Target, a HigA-family addiction module antidote protein from Burkholderiales: MFKNGMRPIHPGEILVEDYIKPMGVSVRAVSLALHVPYSRLSEITKGERGVSADTALRLERYFGSEAQGWLNLQSAYDLRIAEMSAGKAIAKAIKPLASTT

Starting design, a 64-residue minibinder: SEELQRRAADYRMLKKVWTMLVAEYERMRAIQGQLTPPQQFFFEHFQRKLAEAERLLAEVLAML

The two are predicted to dock like this:
Amino acid sequence: MFKNGMRPIHPGEILVEDYIKPMGVSVRAVSLALHVPYSRLSEITKGERGVSADTALRLERYFGSEAQGWLNLQSAYDLRIAEMSAGKAIAKAIKPLASTT
Amino acid sequence: SEELQRRAADYRMLKKVWTMLVAEYERMRAIQGQLTPPQQFFFEHFQRKLAEAERLLAEVLAML
């Protein structure tokens, strides 16, 4: 699915590897603490669901990380996916705006 | 080589992600004056991740 050296990093990977695991909690315990369905958080950790603004605010409250930071990670992921899937086609179809004289 | 260029690309992507996260905690510290203990833990964690990615990238680039 991903090219070596070009793989997108889903915010769920950061959540699992850099927040949940180091704190020694379970995905289910976190879902309970955030007051969200287990499926929402589980899908995020698997890279199947993005981090919404609602989820970002809950993560901010619980972990102390900024909600904007989660949204920035999500935006970076979405951009990378779009580049991989459509980047060449976009570059071929659209010319940069030319300078006026 | 192709493998070294792939590793360099991986480390550049990780460096980008860790840089974003470190900057988040730097901004929080500037606003709050001091990070809370959990925030300080995550800040130091991401600083270590960034430093590791920078070291690995430099090593790979030196071999190219």

At the outset, the binder's first helix lay across the target's hydrophobic Ile9, Ile14 and Leu73 and reached its acidic Glu66. The second helix covered target Tyr19, Pro22, Met23 and Phe63, and both helices met target Asp18. All structures and changes in binding described here were computed, and none was measured.

## Candidate 1: Gln39→Ser/His45→Lys

Gln39→Ser/His45→Lys was predicted to weaken binding to the target. In the second helix, binder Gln39 had hydrogen-bonded to the backbone of target Gly64, and binder His45 to target Asp18. The mutant could not be placed reliably on the target, and neither mutation could be blamed individually. The starting design remained the current lead.

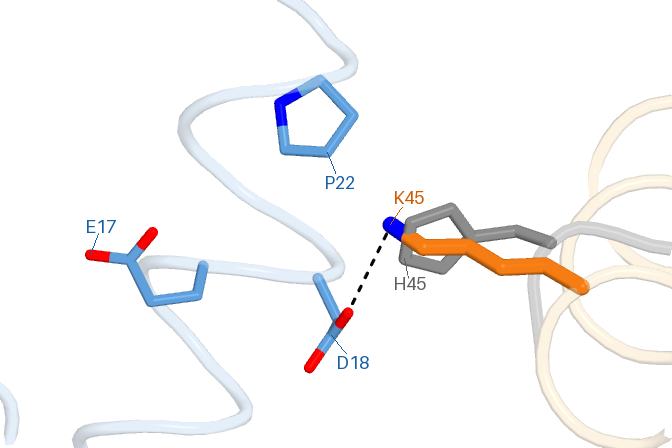
His45→Lys, with the old side chain in gray, the new one in orange, and target Glu17, Asp18 and Pro22 in blue. Throughout, dashed lines are the polar contacts of just the one model drawn; the description keeps to bonds found in a majority of the models.

## Candidate 2: Trp18→Tyr/Ile31→Arg

The predicted effect of Trp18→Tyr/Ile31→Arg was to strengthen binding greatly. In the first helix, tyrosine kept tryptophan's contacts with target Ile14 and Asp18 and added a hydrogen bond to the latter. Binder Arg31 formed a salt bridge with target Glu66, where isoleucine had made no lasting contact, and binder Val17 gained contact with target Ile14. Both mutations supplied partners for acidic groups, although their contributions could not be separated. Both were carried forward.

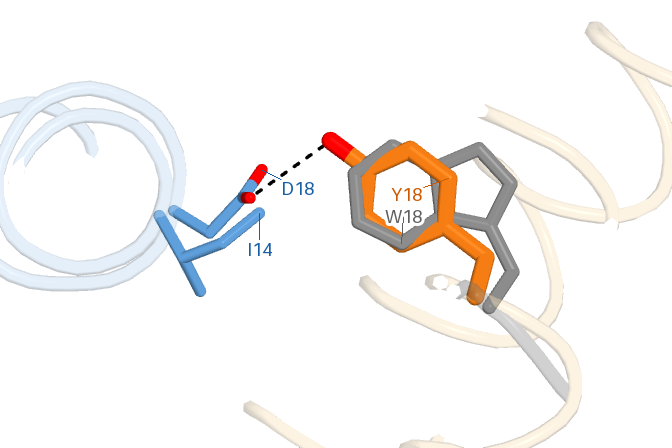
Trp18→Tyr beside target Ile14 and Asp18.

## Candidate 3: Met28→Ser

After Met28→Ser, the binder was expected to bind far more loosely. The first-helix methionine had rested against target Glu66, whereas serine hydrogen-bonded to it. Among other shifts, binder Tyr18 lost contact with target Ile14. A small polar group apparently could not replace methionine's packing, and the mutation was dropped.

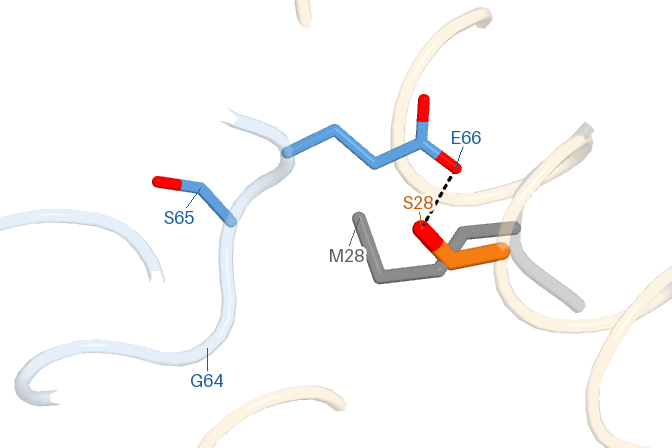
Met28→Ser with target Gly64, Ser65 and Glu66.

## Candidate 4: Pro38→Leu

Pro38→Leu appeared beneficial to predicted binding. Proline at this second-helix position had no persistent partner, while leucine settled against target Met23 and Phe63, probably burying more of that hydrophobic patch. This candidate became the current lead.

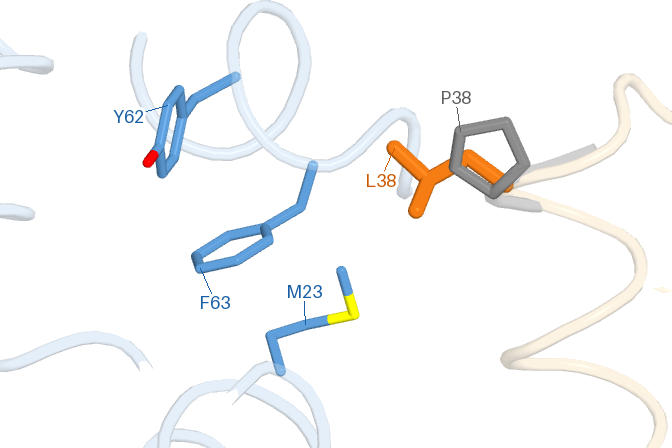
Pro38→Leu near target Met23, Tyr62 and Phe63.

## Candidate 5: Leu14→Lys

Leu14→Lys strengthened modelled binding. Like leucine, the first-helix lysine lay against target Ile9, as its long hydrocarbon stem allows, and binder Met13 gained contact with target Pro8. These small differences did not clearly explain the improvement. The mutation was kept.

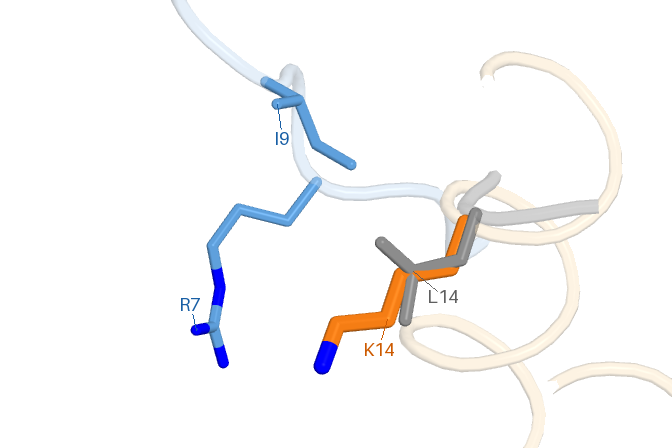
Leu14→Lys with target Arg7 and Ile9.

## Candidate 6: Phe46→Leu

The computed effect of Phe46→Leu was to strengthen binding. In the second helix, phenylalanine had touched target Asp18 and Tyr19, while leucine touched only Asp18. Binder Arg6 now reached target Gly5 and binder His45 reached target Pro22, although the contact with target Pro8 disappeared. The smaller side chain may have let the helices seat differently. It was retained.

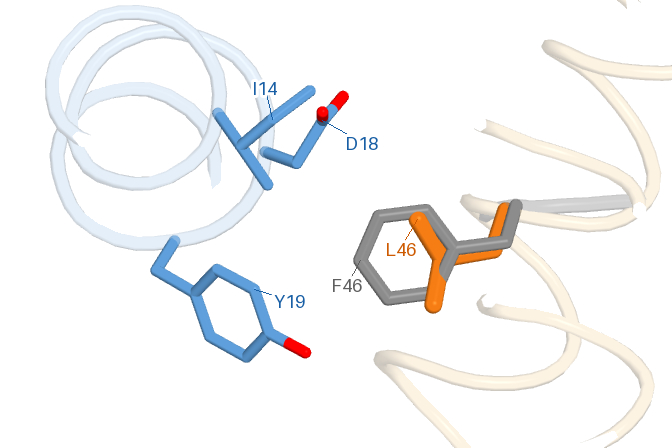
Phe46→Leu beside target Ile14, Asp18 and Tyr19.

## Candidate 7: Met13→Gly

After Met13→Gly, the binder was predicted to bind more tightly. The first-helix methionine had contacted target Ile9 and Arg80, whereas glycine only grazed target Met6, Arg7 and Ile9. Its neighbors, however, engaged the target's N-terminal loop. Binder Ala9 formed a backbone-to-backbone hydrogen bond with target Arg7, binder Asp10 made a salt bridge with the same residue, and binder Arg12 hydrogen-bonded to the backbone of target Gly5.

Binder Arg6 and Leu21 lost their contacts with target Gly5 and Ile14, respectively. Glycine usually destabilizes helices, but removing the side chain here plausibly let the loop approach. This candidate became the current lead.

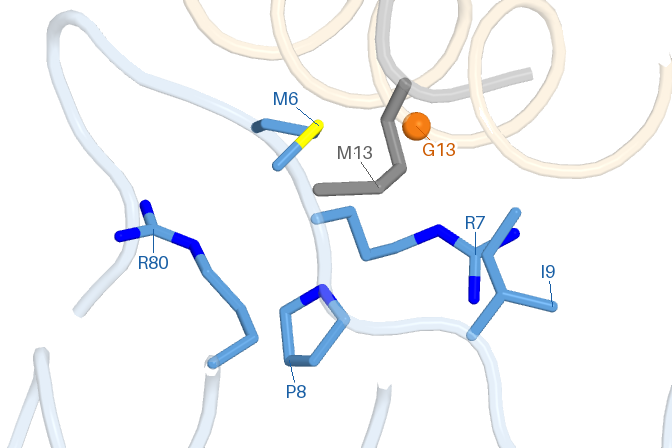
Met13→Gly with target Met6, Arg7, Pro8, Ile9 and Arg80.

## Candidate 8: Lys16→Phe

Lys16→Phe appeared inconsequential for predicted binding. In the first helix, the ring kept lysine's contact with target Met6 and added one with target Ala76. Lysine's stem may already have provided the useful packing, and it stayed.

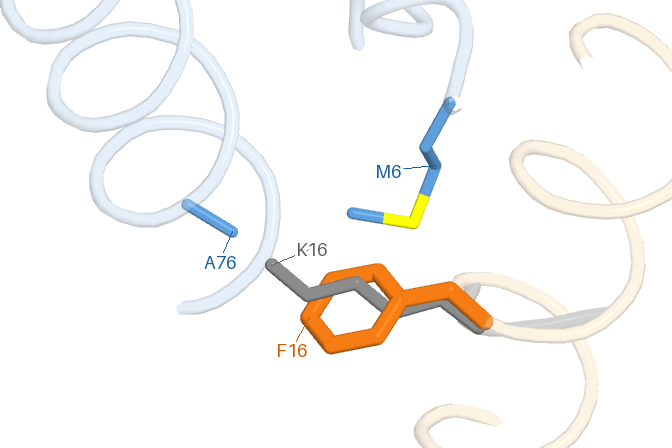
Lys16→Phe near target Met6 and Ala76.

## Candidate 9: Tyr25→Trp

Tyr25→Trp left modelled binding essentially unchanged. The first-helix tyrosine's hydrogen bond to target Tyr19 gave way to packing against target Tyr19 and Ser65. Binder Leu21 regained target Ile14, while binder Leu38 lost target Phe63. Gains and losses seemed to cancel, and tyrosine was kept.

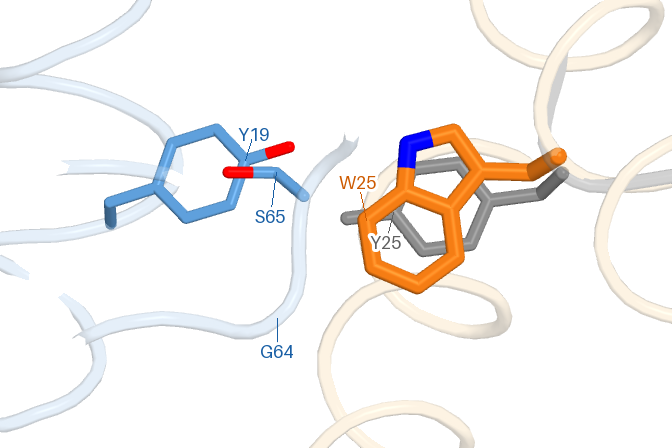
Tyr25→Trp with target Tyr19, Gly64 and Ser65.

## Candidate 10: Phe41→Ile

The predicted effect of Phe41→Ile was to leave binding much as it was. The second-helix ring had covered target Pro22 and Met23, while isoleucine only brushed Met23. Either the ring contributed little or a new contact between binder Arg12 and target Asn4 compensated. The mutation was not adopted.

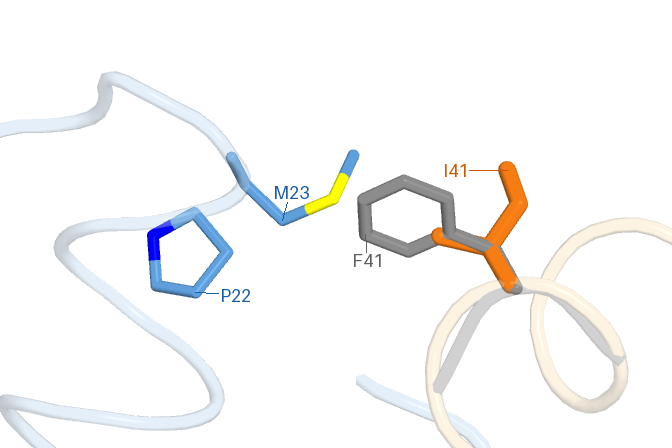
Phe41→Ile beside target Pro22 and Met23.

## Candidate 11: Glu24→Val

After Glu24→Val, the binder was expected to bind about as before. The first-helix glutamate had sat near the like charge of target Glu66, and valine made only glancing contact with target Glu66 and Gly69. Any repulsion was probably mild, since removing it brought no clear gain. The current lead stood.

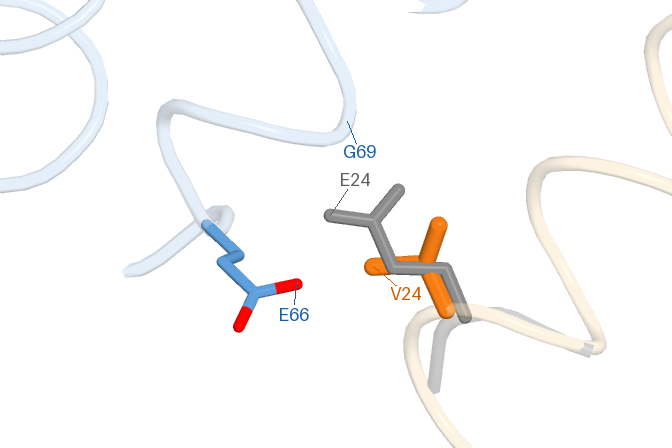
Glu24→Val with target Glu66 and Gly69.

## Candidate 12: Glu24→Asn

Glu24→Asn appeared to matter little for computed binding. Asparagine also removed the charge and scarcely reached target Glu66 and Gly69, while binder Leu21 regained target Ile14. Similar results for acidic, hydrophobic and neutral polar residues suggested a tolerant position. Glutamate was retained.

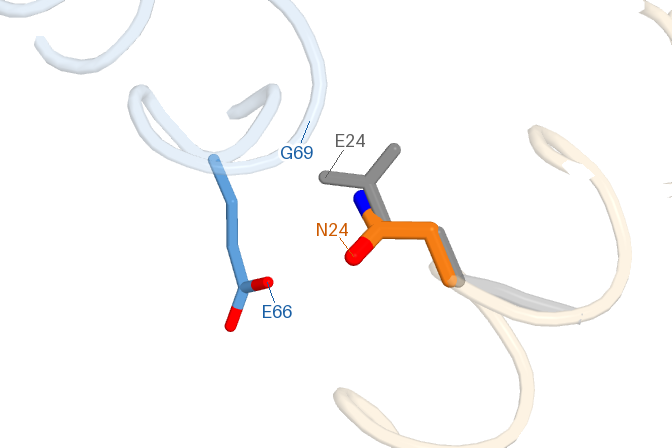
Glu24→Asn with target Glu66 and Gly69.

## Candidate 13: Lys14→Tyr

Lys14→Tyr left predicted binding about the same. Tyrosine preserved the contact with target Ile9, removed a positive charge near target Arg7, and hydrogen-bonded to target Arg7 and Glu13. The new bonds may only have repaid the cost of displacing water. Lysine stayed.

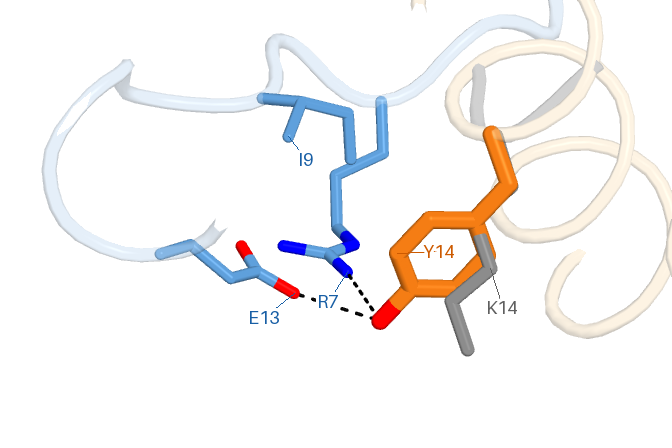
Lys14→Tyr near target Arg7, Ile9 and Glu13.

## Candidate 14: His45→Arg

The modelled effect of His45→Arg was to leave binding roughly as it was. Arginine replaced histidine's hydrogen bond to target Asp18 with a salt bridge, bonded to the backbone of target Glu17 and touched target Pro22. The cost of ordering a long, flexible side chain may have offset these additions. Histidine was kept.

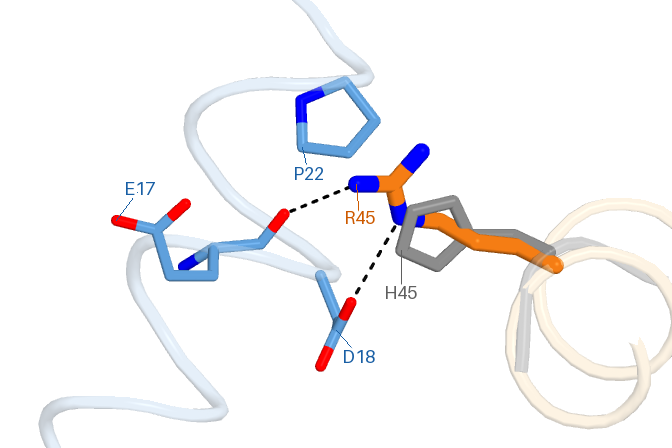
His45→Arg beside target Glu17, Asp18 and Pro22.

## Candidate 15: Arg12→Leu

After Arg12→Leu, the binder was predicted to bind much as before. In the first helix, leucine maintained arginine's contact with target Met6 but lost the hydrogen bond to the backbone of target Gly5, suggesting that this bond was dispensable. The current lead was unchanged.

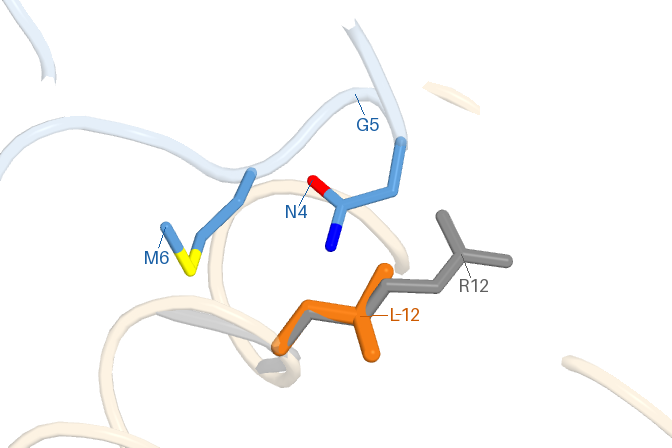
Arg12→Leu with target Asn4, Gly5 and Met6.

## Candidate 16: Gly13→Asp

Gly13→Asp appeared detrimental to predicted binding. Where glycine had hardly touched the loop, aspartate formed a salt bridge with target Arg7. However, binder Ala9 lost its backbone bond to target Arg7 and its contact with target Met6, and binder Arg12 lost its bond to target Gly5. As with methionine, the side chain probably obstructed the loop. Glycine was retained.

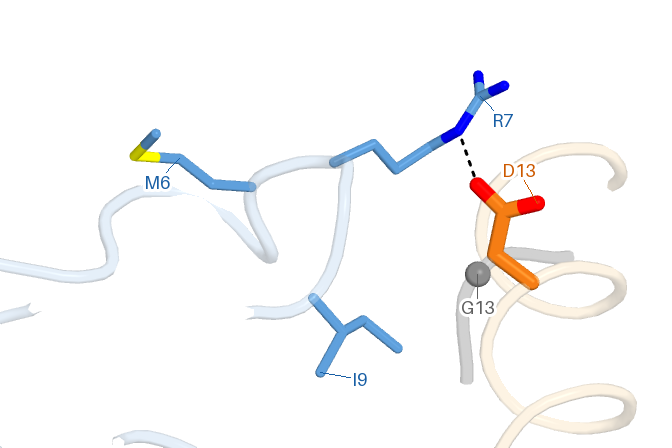
Gly13→Asp near target Met6, Arg7 and Ile9.

## Candidate 17: Ala9→Glu

Ala9→Glu left computed binding largely unchanged. This first-helix position kept its contact with target Gly5 and its backbone bond to target Arg7 but lost target Met6, while binder Arg12 engaged target Asn4. A backbone bond needs no particular side chain, which may explain the tolerance. The mutation was not carried forward.

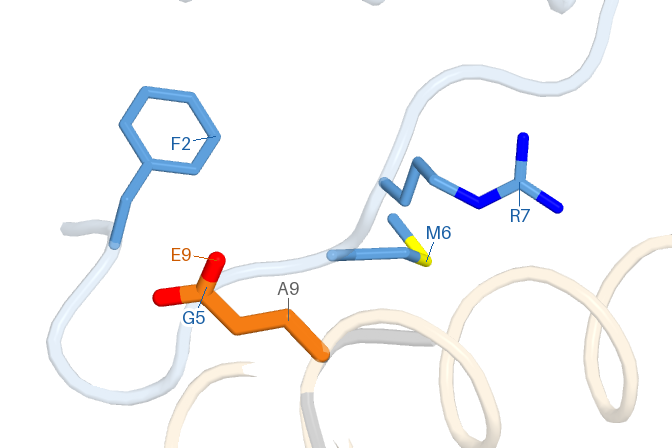
Ala9→Glu with target Phe2, Gly5, Met6 and Arg7.

## The final design

Candidate 7 was the best overall, carrying Met13→Gly/Leu14→Lys/Trp18→Tyr/Ile31→Arg/Pro38→Leu/Phe46→Leu. Its interface was modelled with confidence, and its predicted binding was far better than that of the start.

Final sequence: SEELQRRAADYRGKKKVYTMLVAEYERMRARQGQLTPLQQFFFEHLQRKLAEAERLLAEVLAML

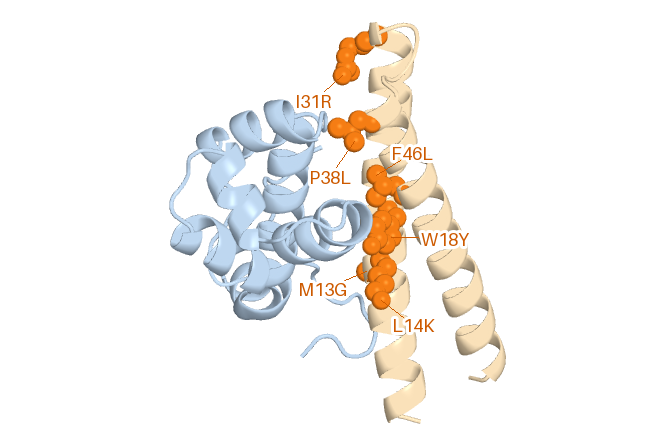
The whole final complex, with the target in pale blue, the binder in pale orange, and side chains that differ from the start as orange spheres.

## What the target wants from a binder

The predictions favored hydrophobic packing bordered by partners for the target's charges. Binder Val17, Met20 and Leu21 covered target Ile9, Ile14 and Leu73, while binder Leu38 and Phe42 covered target Met23 and Phe63. Target Asp18 took hydrogen bonds from binder Tyr18 and His45 and a salt bridge from binder Lys49, and target Glu66 met binder Met28 and Arg31. Several of these binder positions were never varied, and Tyr18 and Arg31 were tested only together.

On the binder, the predictions also preferred glycine at position 13, apparently to admit the target's N-terminal loop, lysine or tyrosine over leucine at 14, and leucine over phenylalanine at 46. They argued against methionine or aspartate at 13, serine in place of the long nonpolar Met28, and the combination Gln39→Ser/His45→Lys. Positions 9, 12, 16, 24, 25 and 41 tolerated the replacements tried, and added contacts alone did not reliably improve predicted binding.